Scientist: A phenylalanine flanked by two tyrosines stands out on the helical surface of our target, a tetratricopeptide repeat protein from Cytophagales.

The target sequence is: MSMKHLDRVKELLNYIEKEPENPFNLYALALEYQYQDKEKASFYFNKLLTEHKDYLATYYHAALFFANEEKLQKADKIFSDGIELAKAQNNLHAKKELENAYLNFQFEND

The starting minibinder, 76 residues long, is: MSEEERLKELKARFRAYMESFPGTEEFIEELDSLDDPEEMAALAERFLQEIAFRYPDETIDLILEFMKLIKERRKQ

How do they meet?

Colleague: That residue is target F24, between Y15 and Y27, and binder helix 4 lies across it. Helix 3 meets target Y55, and the connecting loop reaches target Y60 and E97. All structures and binding effects here come from computation, not experiment.

Scientist: Would Q49H with R54G help or hurt in the first round?

Colleague: Neither, really, in the prediction, so the starting design stays. In helix 3, H49 keeps a hydrogen bond to the target's A57 backbone, loses those to Y55 and L56, and adds one to N91. In the loop, glycine gives up arginine's hydrogen bond to target Y60 and salt bridge to E97. Either those are dispensable or the new contacts compensate.

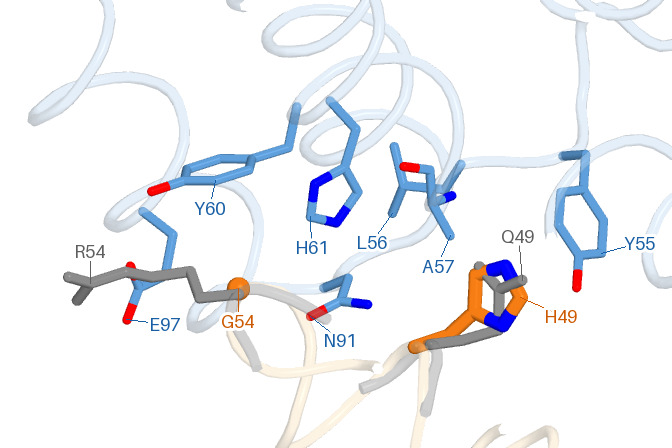
Q49H and R54G, with old side chains gray, new ones orange, and target residues including Y55, Y60 and E97 blue. The close-ups each come from a single predicted structure, whose polar contacts are dashed; the text counts only contacts that most of the models share.

Scientist: Does a variant with F53W, I63T and K68G gain or lose affinity?

Colleague: It loses a great deal of predicted affinity. Tryptophan retains most of the loop phenylalanine's contacts, and in helix 4, T63 still meets target F24. However, binder Q49 loses its bonds to the target backbone, and glycine may destabilize helix 4. The blame can't be assigned to one substitution.

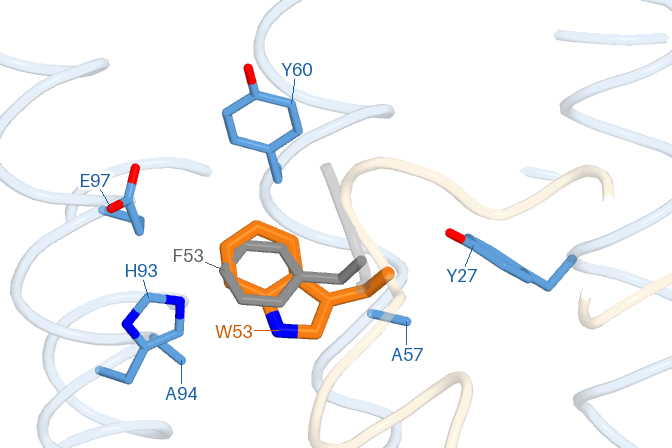
F53W among target Y27, A57, Y60 and E97.

Scientist: Tell me if E50Y, F53I and K71A together compromise binding.

Colleague: Yes, predicted binding suffers badly. Y50 gains contact with target H93, and A71 removes a positive charge near target K18. But I53 no longer reaches target A57 or A94, and binder R54 loses its hold on target Y60. Isoleucine, branched close to the backbone, may fit this site poorly.

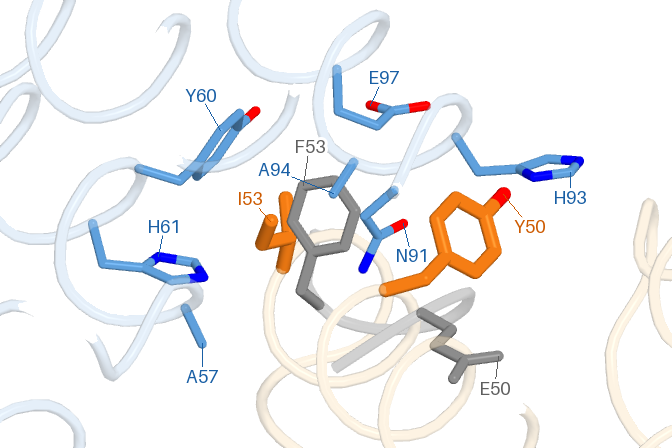
F53I and E50Y near target A57, Y60, H93 and A94.

Scientist: Would Q49N alone help or hurt?

Colleague: It helps in the model, giving the best design so far. Asparagine drops the hydrogen bond to target Y55 but keeps both to the backbone of target L56 and A57, while binder E50 gains a backbone bond to target N91. The shorter amide may let helix 3 settle more comfortably.

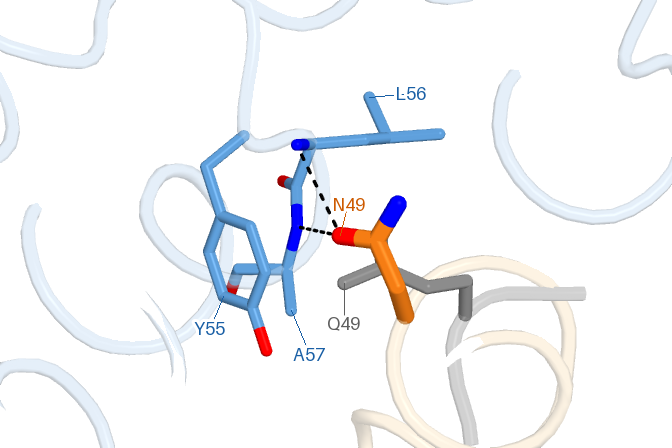
Q49N beside target Y55, L56 and A57.

Scientist: With N49 carried forward, do L48V, F53H and D61K raise or lower affinity?

Colleague: They lower predicted affinity sharply. The smaller V48 loses target Y27, and H53 hydrogen-bonds to target E97 but leaves Y60. Reversing the charge at binder position 61 removes salt bridges to target K4 and R8. Any of these losses could matter.

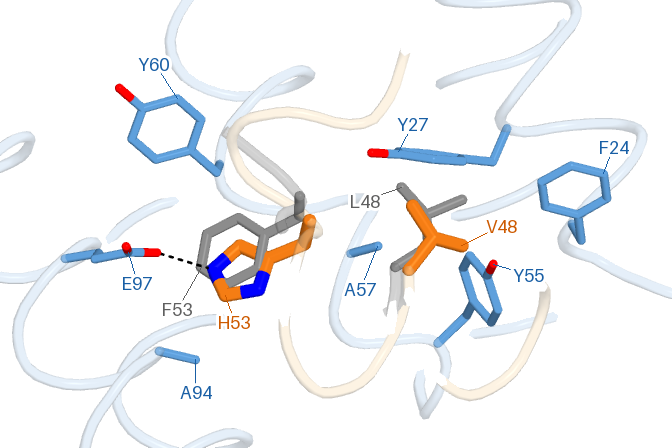
F53H and L48V with target F24, Y27, Y60 and E97.

Scientist: Does P56F compromise binding?

Colleague: Yes, severely, according to the model. Proline, at the start of helix 4, nestles against target Y27, L31 and H61. Phenylalanine loses Y27, as does the backbone of binder F53. This corner seems to suit a compact, rigid residue better than a large ring.

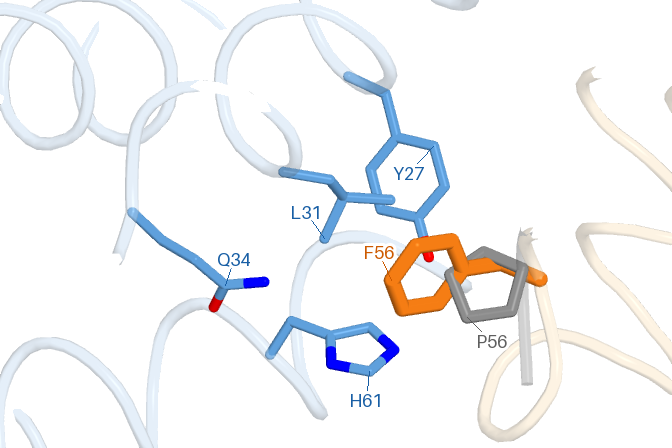
P56F beside target Y27, L31 and H61.

Scientist: Would F53G with R54A help or hurt?

Colleague: Hurt, by a large predicted margin. The loop's backbone hydrogen bonds survive, but the ring's contacts with target A57, Y60, A94 and E97 vanish, along with arginine's polar bonds. Backbone bonding alone appears insufficient here.

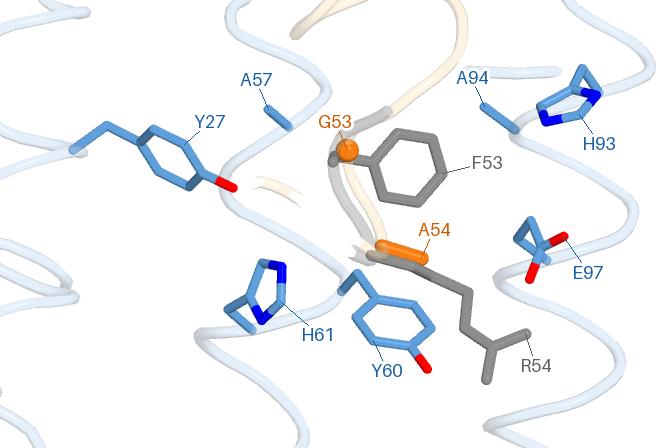
F53G and R54A facing target A57, Y60, A94 and E97.

Scientist: Is affinity gained or lost with M67F and K71E?

Colleague: Gained, the model predicts, and both join the best design so far. In helix 4, F67 meets target Y15 and F24 as methionine does, but offers a rigid aromatic face. E71 turns a likely repulsion from target K18 into a salt bridge and also touches Y15. Both make chemical sense, though this round can't separate them.

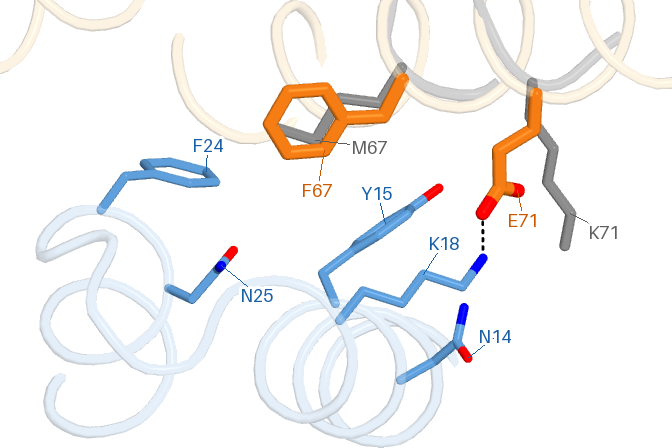
M67F and K71E beside target Y15, K18 and F24.

Scientist: Tell me if F53G by itself compromises binding.

Colleague: Yes, predicted binding weakens. Glycine keeps the backbone bonds to target Y27 and H61 but vacates the space around A57, Y60 and A94. Binder R54 also loses its salt bridge to target E97, so the ring may both fill that space and steady the loop.

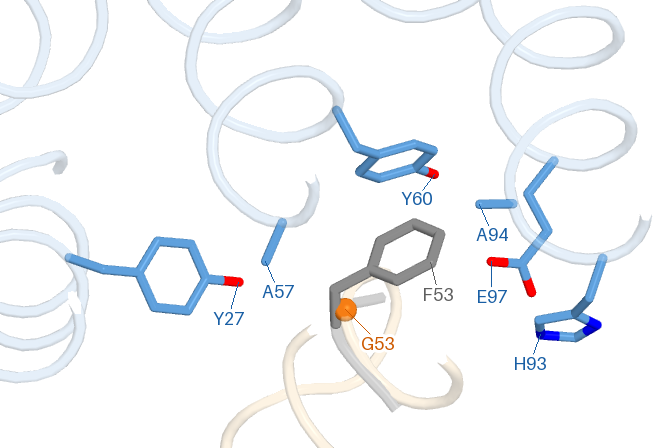
F53G with target Y27, A57, Y60 and A94.

Scientist: Would L48K and K68E help or hurt?

Colleague: They hurt considerably in the prediction. K48 hydrogen-bonds to target Y55 but abandons F24, bringing charge to a greasy patch, and binder N49 loses several contacts. E68 replaces a salt bridge to target E11 with two neighbouring negative charges. Both look chemically mismatched.

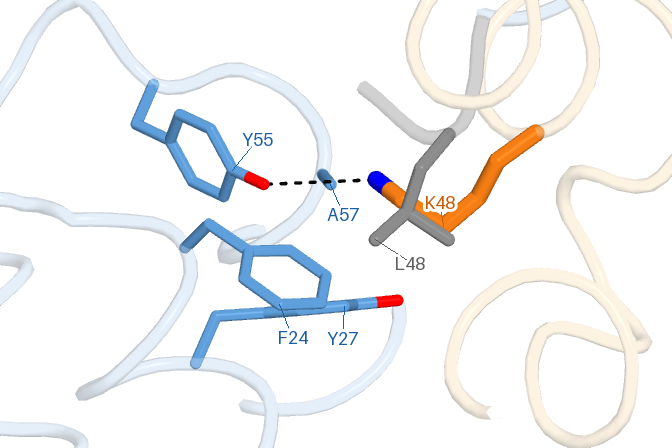
L48K near target F24, Y27 and Y55.

Scientist: Does the combination of F14L, E45D and K68R gain or lose affinity?

Colleague: It gains predicted affinity and becomes the best design so far. The shorter D45 in helix 3 trades target N22 and F24 for packing and a hydrogen bond with Y55, to which binder N49 now bonds too. R68 keeps the salt bridge to target E11, despite approaching the positive R8. L14, in helix 1, makes no lasting target contact. The bonds around Y55 are a plausible cause, but none of the three substitutions is isolated.

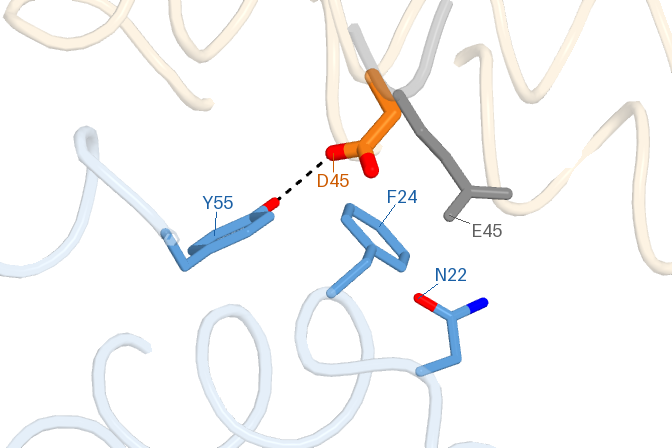
E45D with target N22, F24 and Y55.

Scientist: Do E50R and I63E compromise binding?

Colleague: No, modelled binding is about the same, and neither is kept. R50 retains the bond to target N91, which uses the binder's backbone. E63 still rests against target F24, perhaps through its nonpolar stem, although binder L48 loses that contact.

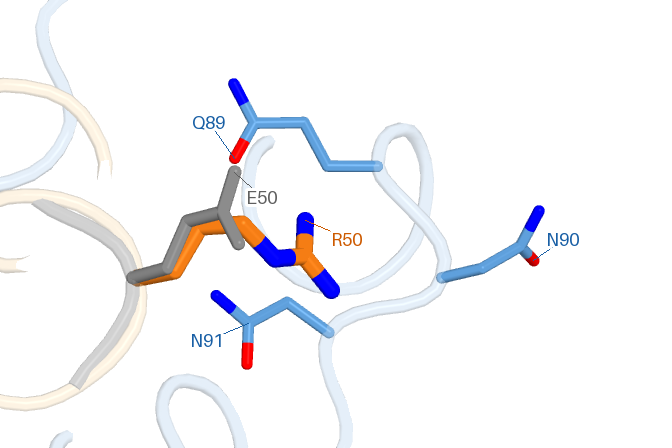
E50R near target Q89, N90 and N91.

Scientist: Would P56T with I63W help or hurt?

Colleague: Hurt, and heavily, in the model. T56 keeps target L31 but loses Y27 and H61. W63 still touches target F24, while binder L64 loses it and binder I60 loses target Y27. Removing proline or adding bulk could each shift helix 4.

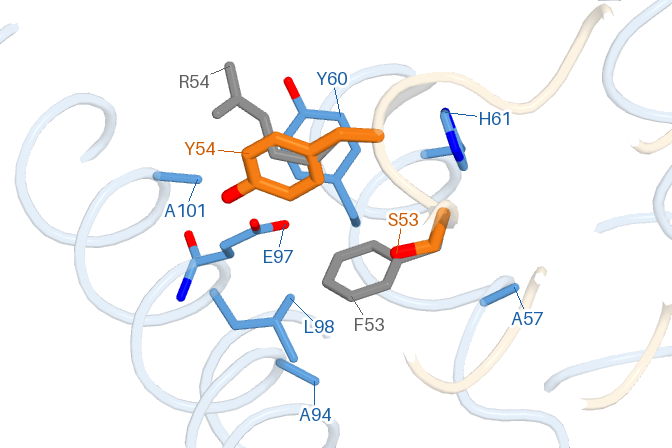
F53S and R54Y near target A57, Y60 and E97.

Scientist: I've taken that pair out of turn. F53S, R54Y and R68K come before it, on the same design. Do they gain or lose affinity?

Colleague: They lose predicted affinity. Of phenylalanine's four packing partners, the small, polar serine keeps only target A57. Y54 lies against target Y60 and E97 but cannot form the salt bridge, while K68 still pairs with target E11. The loop changes seem the likelier cause. P56T with I63W then follows, with its large predicted loss, and neither round is carried forward.

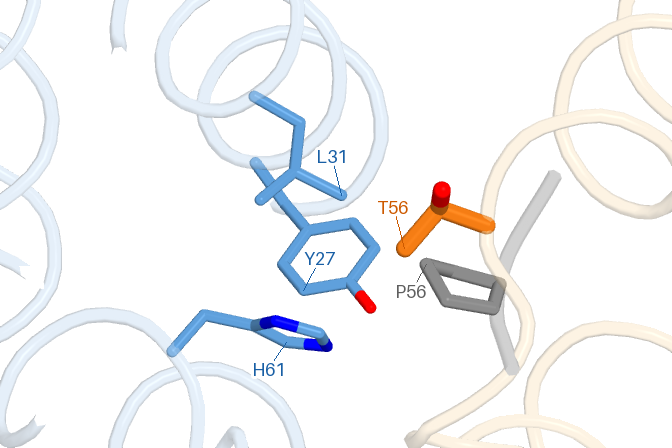
P56T beside target Y27, L31 and H61.

Scientist: Tell me if D45F, F67L and R68H compromise binding.

Colleague: Yes, the predicted loss is large. F45 leaves target Y55 for F24, and binder N49 also loses its hydrogen bond to Y55. L67 reaches target Y15 but not F24, and H68 offers target E11 a hydrogen bond in place of a salt bridge. These losses may add up.

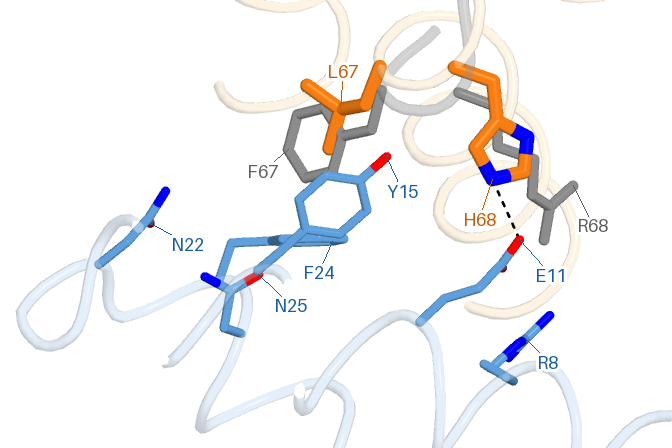
F67L and R68H near target E11, Y15 and F24.

Scientist: Would L48V, L64A and F67M help or hurt?

Colleague: They are predicted to hurt greatly. All three positions lose contact with target F24, and V48 and A64 hardly reach the target at all. Methionine at 67 does reach F24 in earlier designs, so the shortened leucines may be the larger problem.

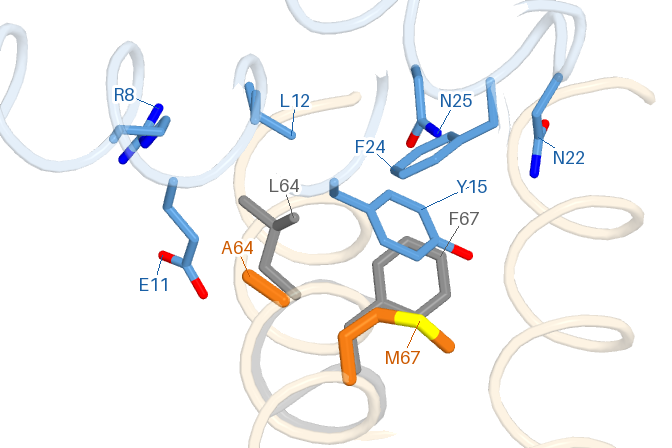
L64A and F67M facing target R8, Y15 and F24.

Scientist: Does I63F alone gain or lose affinity?

Colleague: Computed affinity falls steeply. The new ring touches target F24, but binder L64 and F67 both lose it, and binder I60 loses target Y27. One bulky residue apparently crowds out several well-placed neighbours.

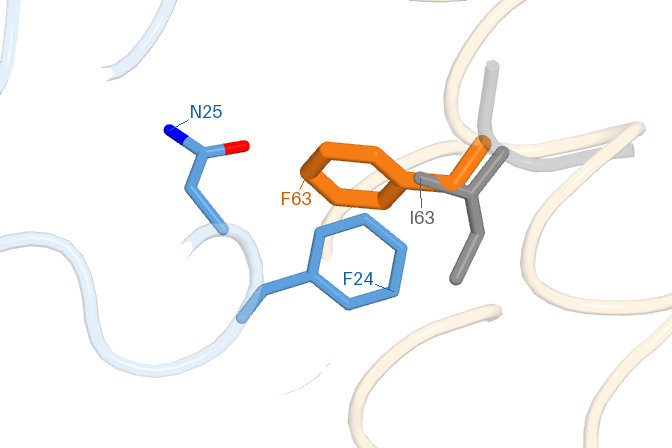
I63F beside target F24 and N25.

Scientist: Does F53L compromise binding?

Colleague: No, predicted binding is essentially unchanged, so F53 stays. Leucine reaches the same target residues, A57, Y60, A94 and E97, and keeps the backbone bond to H61. That suggests hydrophobic shape matters more here than aromaticity.

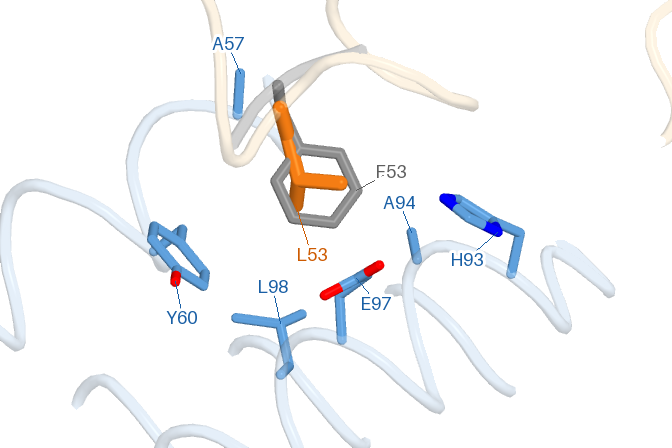
F53L among target A57, Y60, A94 and E97.

Scientist: Would D45E with N49Q help or hurt?

Colleague: Hurt, substantially, in the prediction. Each restores a starting residue one carbon longer. Both hydrogen bonds to target Y55 disappear, as does the one to the A57 backbone. Since the functional groups are unchanged, reach appears to be what matters.

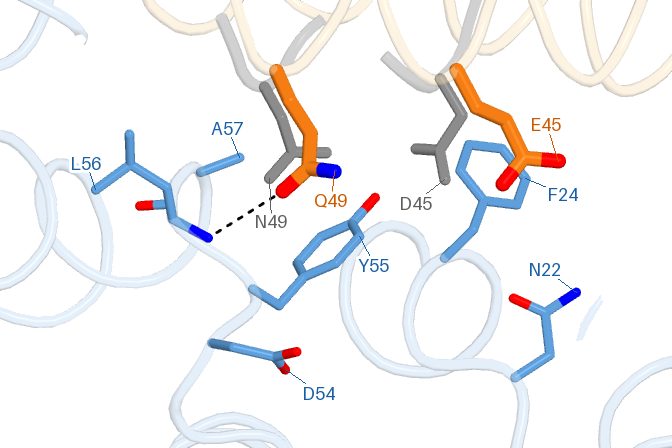
N49Q and D45E near target F24, Y55, L56 and A57.

Scientist: Which design comes out best overall?

Colleague: The one carrying F14L, E45D, Q49N, M67F, K68R and K71E. It is predicted to bind far better than the start, with a confidently modelled interface.

Its sequence is: MSEEERLKELKARLRAYMESFPGTEEFIEELDSLDDPEEMAALADRFLNEIAFRYPDETIDLILEFFRLIEERRKQ

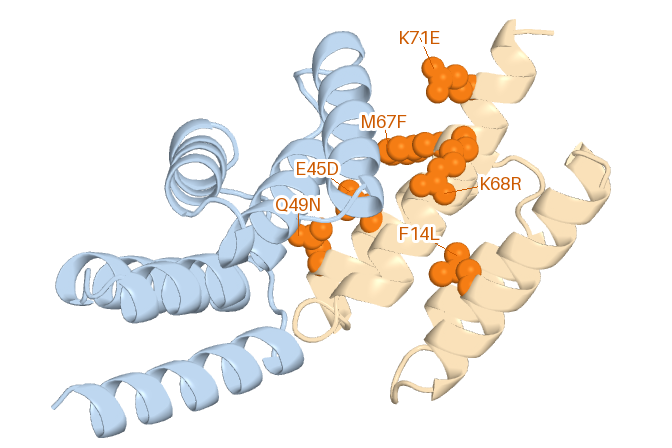
The whole final complex, with the target pale blue, the binder pale orange, and side chains that differ from the start as orange spheres.

Scientist: So what does this target want from a binder?

Colleague: The predictions favor a fitted hydrophobic surface over target Y15, F24 and Y27, supplied by binder L48, P56, I60, I63, L64 and F67. Binder position 53 does best with phenylalanine or leucine against target A57, Y60 and A94. Short polar side chains, D45 and N49, suit target Y55 and the adjacent backbone. Along helix 4, D61, R68 and E71 complement the charges of target R8, E11 and K18, while positions 50 and 54 appear more forgiving.

The clearest things to avoid are glycine at binder position 53 and a large ring at 56 or 63. With less certainty, since the substitutions come in groups, the predictions also disfavor shrinking the leucines at 48 and 64 or placing like charges opposite target R8 and E11.